# Shaping a nanobody against a DUF5405 domain-containing protein

The starting design was a nanobody modelled against a largely helical face of its target, a DUF5405 domain-containing protein. All structures and outcomes here are computed predictions, with no measurements behind them.

Target sequence: MEMYIGEKYKLTSDPMNVIINEKYEKKNKEGKVLGHGYKVVGYYSTVTKALIALLHKDLRESEAKSVEELLESIDTAVIKILNREGEL

Starting nanobody: QVQLVESGGGLVQAGGSLRLSCTASGYPVSKMPMAWYRQAPGKERELVAAILTTGGALYADSVKGRFTISRDNTKNTVSLQMDSLKPEDTAVYYCNAAYLDPERDTLAAFWGQGTQVTVSS

Predicted starting complex, target first:
Amino acid sequence: MEMYIGEKYKLTSDPMNVIINEKYEKKNKEGKVLGHGYKVVGYYSTVTKALIALLHKDLRESEAKSVEELLESIDTAVIKILNREGEL
Amino acid sequence: QVQLVESGGGLVQAGGSLRLSCTASGYPVSKMPMAWYRQAPGKERELVAAILTTGGALYADSVKGRFTISRDNTKNTVSLQMDSLKPEDTAVYYCNAAYLDPERDTLAAFWGQGTQVTVSS
Repeated sequence: MEMYIGEKYKLTSDPMNVIINEKYEKKNKEGKVLGHGYKVVGYYSTVTKALIALLHKDLRESEAKSVEELLESIDTAVIKILNREGEL
Repeated sequence: QVQLVESGGGLVQAGGSLRLSCTASGYPVSKMPMAWYRQAPGKERELVAAILTTGGALYADSVKGRFTISRDNTKNTVSLQMDSLKPEDTAVYYCNAAYLDPERDTLAAFWGQGTQVTVSS
């Protein structure tokens, strides 16, 4: 399973876990962005728990604008879970 | 406990219009994503339109430009304006609301009983 949540996160899975991955930028020694990667930041038993954890994490760390963007992405993920037929 | 009541369904000729309404009780419509789904006989339920807590709207490709979802926070109601109706839009339309419940670690989802929309040719 692979589900993108906003610009910063994606959810993946293994047989036991839902995994939150956070995007990071790869830079050269001069600070130029060369690309991006993902690092694991949490393991959860369900997608619902992972989404709740993202909500709590972003509220602690974020400016008001980025909280609104995360809420839209979480709402979209909730709709995708309920809609089994794909993305809007 | 959230309860949803749909209204506004009925019989209409192709090319006509209907407005569906969904009134919520027990929780503000401004604090949860809400959606309209539809199910025709012998088919799977499909998403028609959704309105996010931010007010943003999402539409299925088959209804873009013809349907409009809106929210009235004062009446605690979400509506679906359906214009240029086609026989293919014939289905039972269901209102849905959902939110993440961190105290129970669950996705709470609520559904109305459905309202029939029939578009005759």

Residues are numbered sequentially along each chain, not by an antibody scheme. The binder's P33 in CDR1 and L52, T53 and T54 in CDR2 gathered around the acidic target pair E72 and D75. Binder A50 and framework residues Y37 and L47 covered target I79 and N83. In CDR3, L100 and L107 lay on a hydrophobic patch that included target I52, V78 and L82.

Each mutant was made from, and compared with, the best design so far, called the template.

## 1. P102→M + D105→W

In CDR3, P102 only grazed target I52 and H56, while D105 rested against target K49. The mutant ranked higher and became the template.

M102 lay against target I52, L55, H56 and L59, with a backbone hydrogen bond to H56. W105 covered target K49, I52, A53 and H56. The larger side chains probably buried more of this helix, although the gain could not be divided between them.

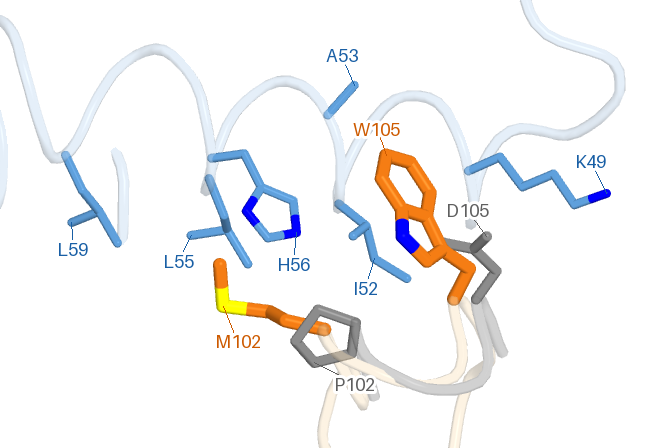
Binder P102→M + D105→W beside target K49, I52, H56 and L59, with old side chains gray, new ones orange and target residues blue. Only one of the repeated predictions is pictured each time, with dashes for its possible hydrogen bonds; the text counts only contacts that most of the models share.

## 2. L52→F + M102→P

Binder L52 touched target E72 and D75, and M102 sat on the patch around target H56. The pair was predicted to weaken binding greatly.

No reliable pose emerged. Restoring proline plausibly gave up the methionine's contacts, and phenylalanine may have crowded the acidic site.

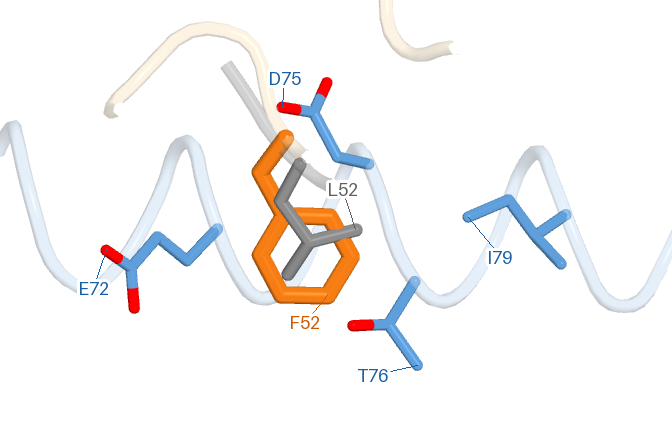
Binder L52→F near target E72, D75, T76 and I79.

## 3. L58→V + T106→I

Both binder positions were peripheral: L58 in CDR2 brushed target T76, and T106 in CDR3 brushed target T48 and I52. This mutant ranked lower, and the template stayed.

V58 made no consistent contact, and I106 remained as marginal as the threonine. The extra hydrophobic surface at 106 apparently found nothing to cover, but such small contact changes did not clearly explain the loss.

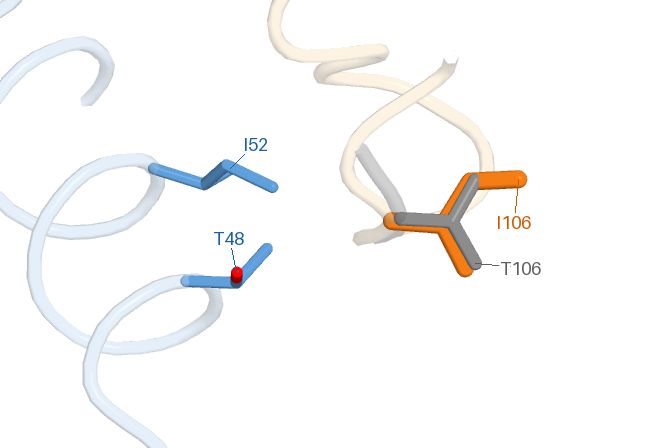
Binder T106→I beside target T48 and I52.

## 4. N96→Y + W105→M

N96, at the base of CDR3, just reached target L82, whereas W105 spanned the target helix from K49 to H56. Together the mutations were expected to hurt badly.

The binder could not be placed with confidence. Flexible methionine may have been a poor substitute for a broad ring, or tyrosine too large for position 96.

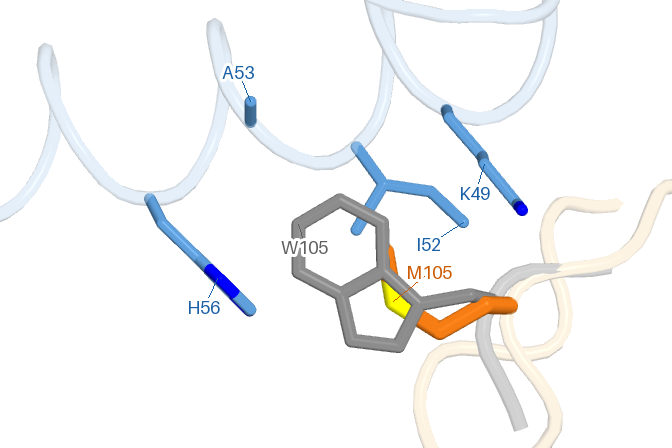
Binder W105→M facing target K49, I52, A53 and H56.

## 5. P33→V + L52→G

Binder P33 leaned on target D75, and binder L52 on target E72 and D75. The combination was predicted to improve binding, and both mutations were carried forward.

V33 kept target D75 and reached V78 and I79, suitable partners for a small hydrophobic side chain. G52 scarcely met the target. Binder T54 gained target L71, while binder L47 lost its contact with target I79 and its backbone hydrogen bond to N83. Removing the leucine may have let the loops settle differently, but neither mutation was tested alone.

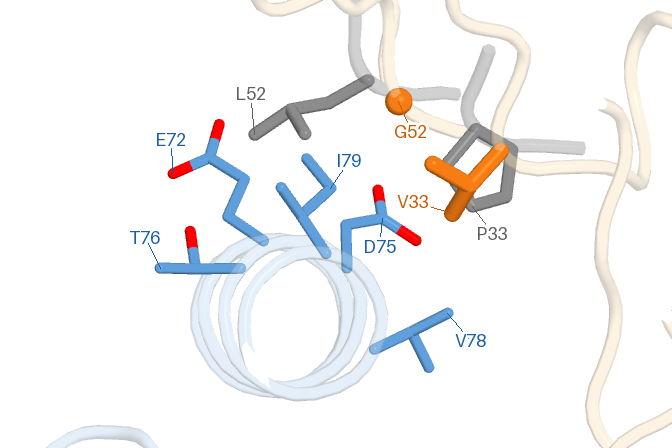
Binder P33→V + L52→G near target E72, D75, V78 and I79.

## 6. L100→Y + M102→V

Binder L100 nestled among target L51, I52, L55 and V78, next to the patch held by M102. The mutant ranked far lower and was dropped.

Its pose was uncertain. A bulky, polar-tipped tyrosine may have fitted this aliphatic site poorly, and valine probably lacked methionine's reach.

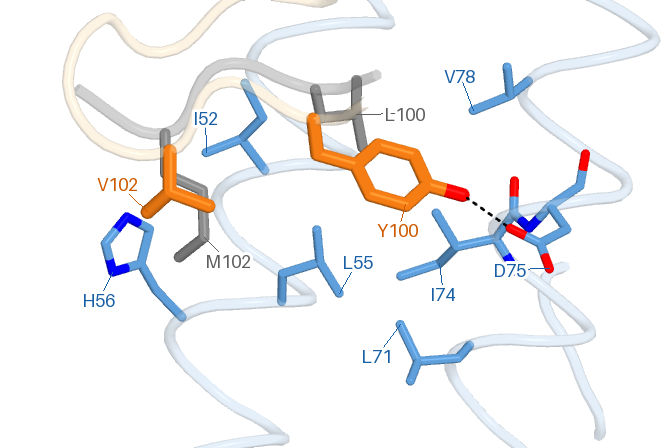
Binder L100→Y + M102→V among target I52, L55, H56 and V78.

## 7. A109→V

A109 in CDR3 made glancing contact with target L82. Predicted binding was essentially unchanged, so the template kept alanine.

V109 pressed against target L82 and binder L47 met target N83, but binder L107 lost target I81. These shifts may simply have cancelled out.

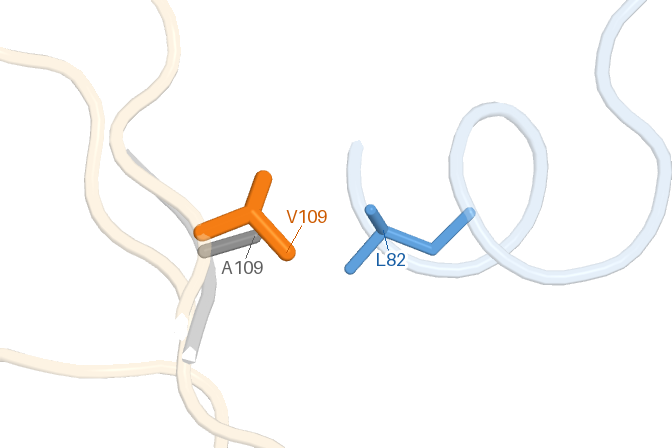
Binder A109→V next to target L82.

## 8. V33→L + W105→T

Binder V33 contacted target D75, V78 and I79, and W105 covered target K49, I52, A53 and H56. The mutations were predicted to impair binding severely.

L33 kept the same partners, but T105 no longer reached target A53 or H56. Binder T54 gained target E68; however, binder Y37 lost target N83, binder A50 lost target I79, and T53 lost a hydrogen bond to target D75. Threonine was probably too small, and leucine may have nudged neighbouring binder residues away from the target.

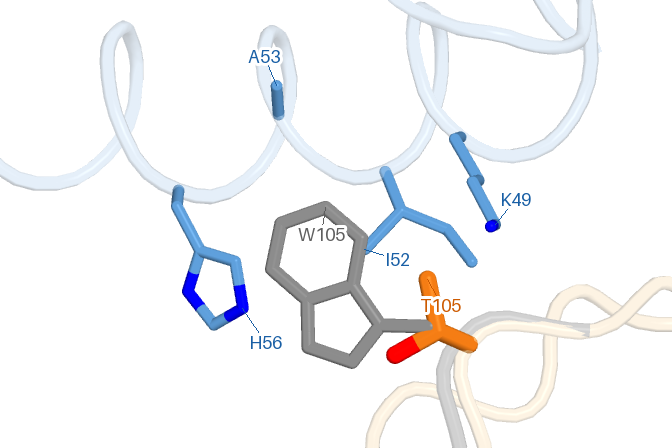
Binder W105→T opposite target K49, I52, A53 and H56.

## 9. M102→Q + A109→L

Binder M102 touched target I52, L55, H56 and L59, while A109 skimmed target L82. The pair was expected to hurt and was not kept.

Q102 hydrogen-bonded to target H56 but lost L59. L109 engaged target L82, yet binder L107 lost target V78 and I81, and binder Y37 lost target N83. Glutamine's polar end probably suited the leucine-rich patch less well, although crowding at 109 could also have contributed.

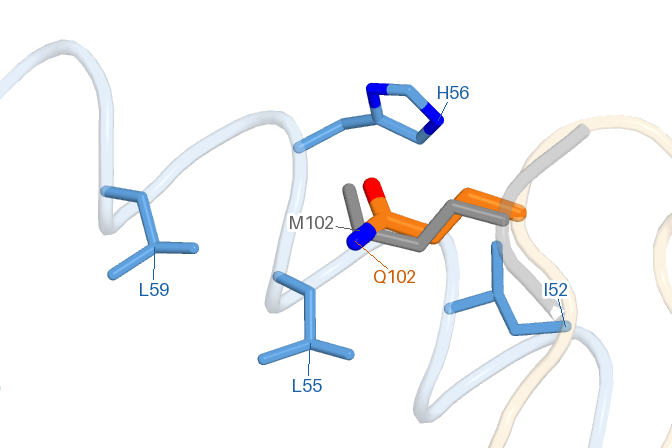
Binder M102→Q near target I52, L55, H56 and L59.

## 10. L107→G

L107 in CDR3 lay against target V78, I81 and L82. Removing its side chain was predicted to strengthen binding, and this mutant became the template.

G107 only brushed target T48 and L88, so its contacts did not explain the gain. Glycine may have relieved crowding or allowed a more comfortable loop shape. A side chain can touch the target without being the best choice there.

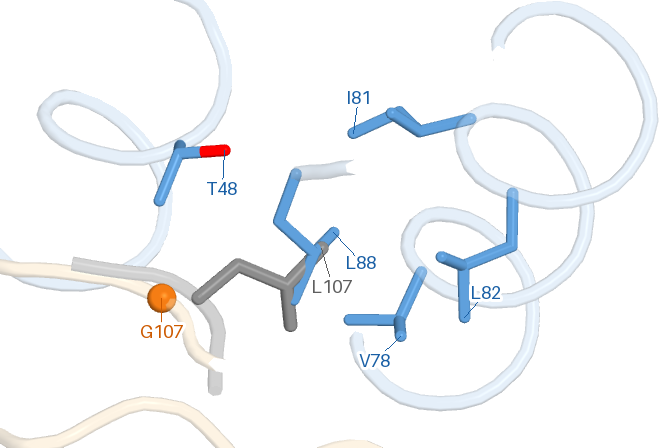
Binder L107→G with target T48, V78, I81, L82 and L88.

## 11. M102→S

In the new template, binder M102 contacted target L55, H56 and L59 and retained its backbone hydrogen bond to H56. With serine, the design ranked far lower.

S102 touched only target H56, and binder W105 lost a backbone hydrogen bond to target K49. This single mutation suggested that a long nonpolar side chain was needed to reach the two leucines, perhaps steadying the loop as well.

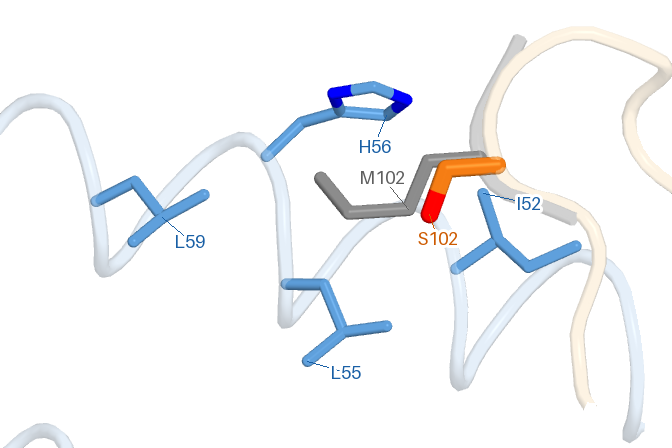
Binder M102→S beside target I52, L55, H56 and L59.

## 12. V33→Y + G52→Q

Binder V33 sat against target D75, V78 and I79, with G52 at the fringe of D75. These mutations were predicted to weaken binding sharply.

No dependable pose was obtained. Both added bulk near the same stretch of helix, making crowding a plausible cause.

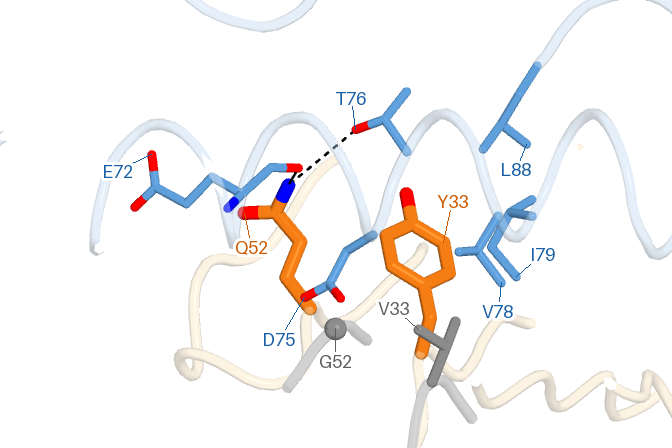
Binder V33→Y + G52→Q around target E72, D75, V78 and I79.

## 13. A98→G + A108→G

In CDR3, A98 lightly touched target V78, L82 and L88, and A108 grazed L88. The mutant ranked far below the template.

Its placement was unresolved, and the faint original contacts offered little explanation. Further glycines, one next to binder G107, may have made the loop too flexible.

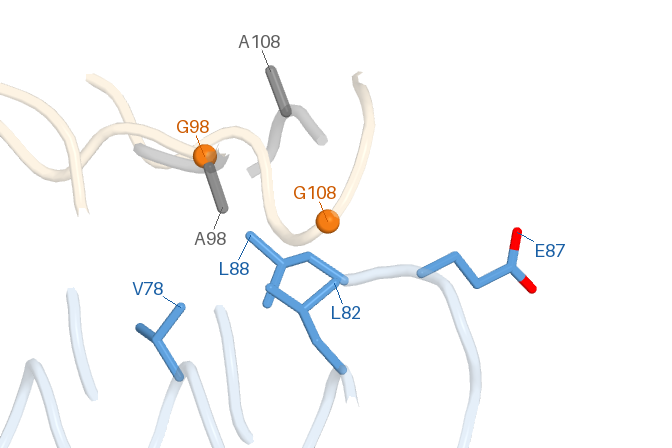
Binder A98→G + A108→G, overlaid on the template's pose, near target V78, L82, E87 and L88.

## 14. G52→D + W105→Y

Binder G52 lay just beside target D75. W105 covered target K49, I52, A53 and H56, with a backbone hydrogen bond to K49. The combination was expected to hurt greatly.

The resulting pose was too uncertain to interpret. Aspartate may have been repelled by target D75, and tyrosine may have covered less helix than tryptophan.

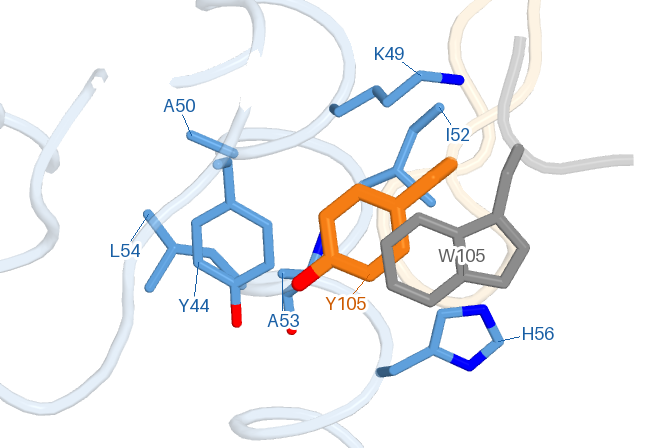
Binder W105→Y, overlaid on the template's pose, near target Y44, K49, I52, A53 and H56.

## 15. W105→L

Here binder W105, lying along the target helix from K49 to H56, was changed alone. Leucine was predicted to impair binding heavily.

No trustworthy pose resulted. Hydrophobic character alone seemed insufficient: tryptophan's broad, flat ring probably mattered, consistent with the mutants carrying methionine, threonine or tyrosine there.

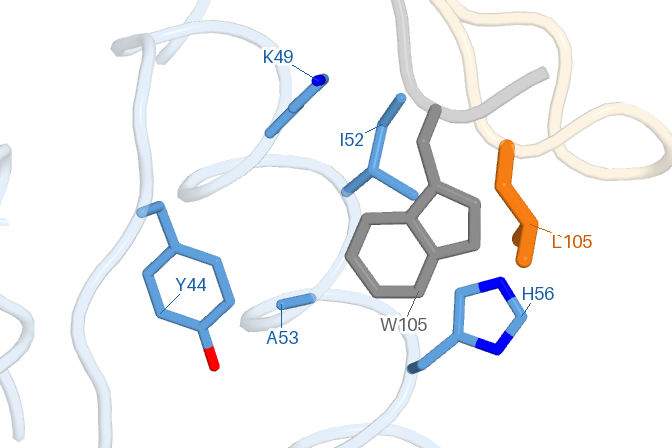
Binder W105→L with target Y44, K49, I52, A53 and H56.

## 16. L100→G + T106→W

Binder L100 rested on target I52, L55 and V78, while T106 skirted target T48 and I52. The mutant ranked much lower, leaving the template in place.

New contacts could not be assigned reliably. Glycine probably left a hydrophobic gap, and tryptophan may not have fitted at 106.

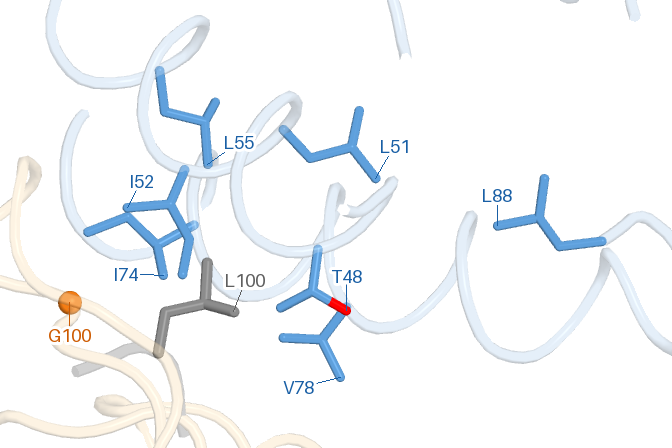
Binder L100→G amid target L51, I52, L55 and V78.

## The final design and what the target wants

The best design was mutant 10, carrying P33→V + L52→G + P102→M + D105→W + L107→G. It ranked far higher than the start, and its interface was predicted with moderate confidence.

Final nanobody: QVQLVESGGGLVQAGGSLRLSCTASGYPVSKMVMAWYRQAPGKERELVAAIGTTGGALYADSVKGRFTISRDNTKNTVSLQMDSLKPEDTAVYYCNAAYLDMERWTGAAFWGQGTQVTVSS

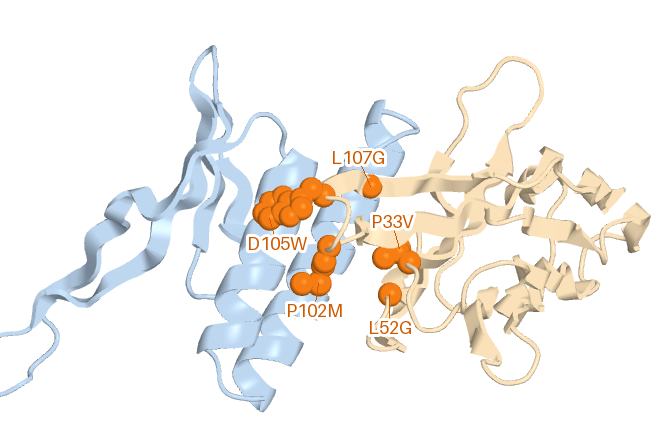
The final complex, with the target pale blue, the binder pale orange and side chains that differ from the start as orange spheres.

The predictions favored a hydrophobic CDR3 surface: leucine at 100 against target I52, L55 and V78, long nonpolar methionine at 102 against target L55, H56 and L59, and broad tryptophan at 105 across target K49, I52, A53 and H56. Single mutations supported M102, W105 and the nearby G107, whereas the case for L100 rested on paired changes.

Around target D75, V78 and I79, they favored compact valine at binder position 33 together with glycine at 52. Residues that were never varied completed the interface. Binder T53 and T54 hydrogen-bonded to target D75, binder A50 met target I79, and framework Y37 and W111 hydrogen-bonded to the target backbone at N83 and G86, respectively.

The predictions argued against shorter or polar side chains at binder position 102 and smaller ones at 105. More tentatively, since these mutations came in pairs, they disfavored replacing L100, adding bulk at 33 or 52, placing an acid at 52, and stripping the CDR3 alanines at 98 and 108 to glycine.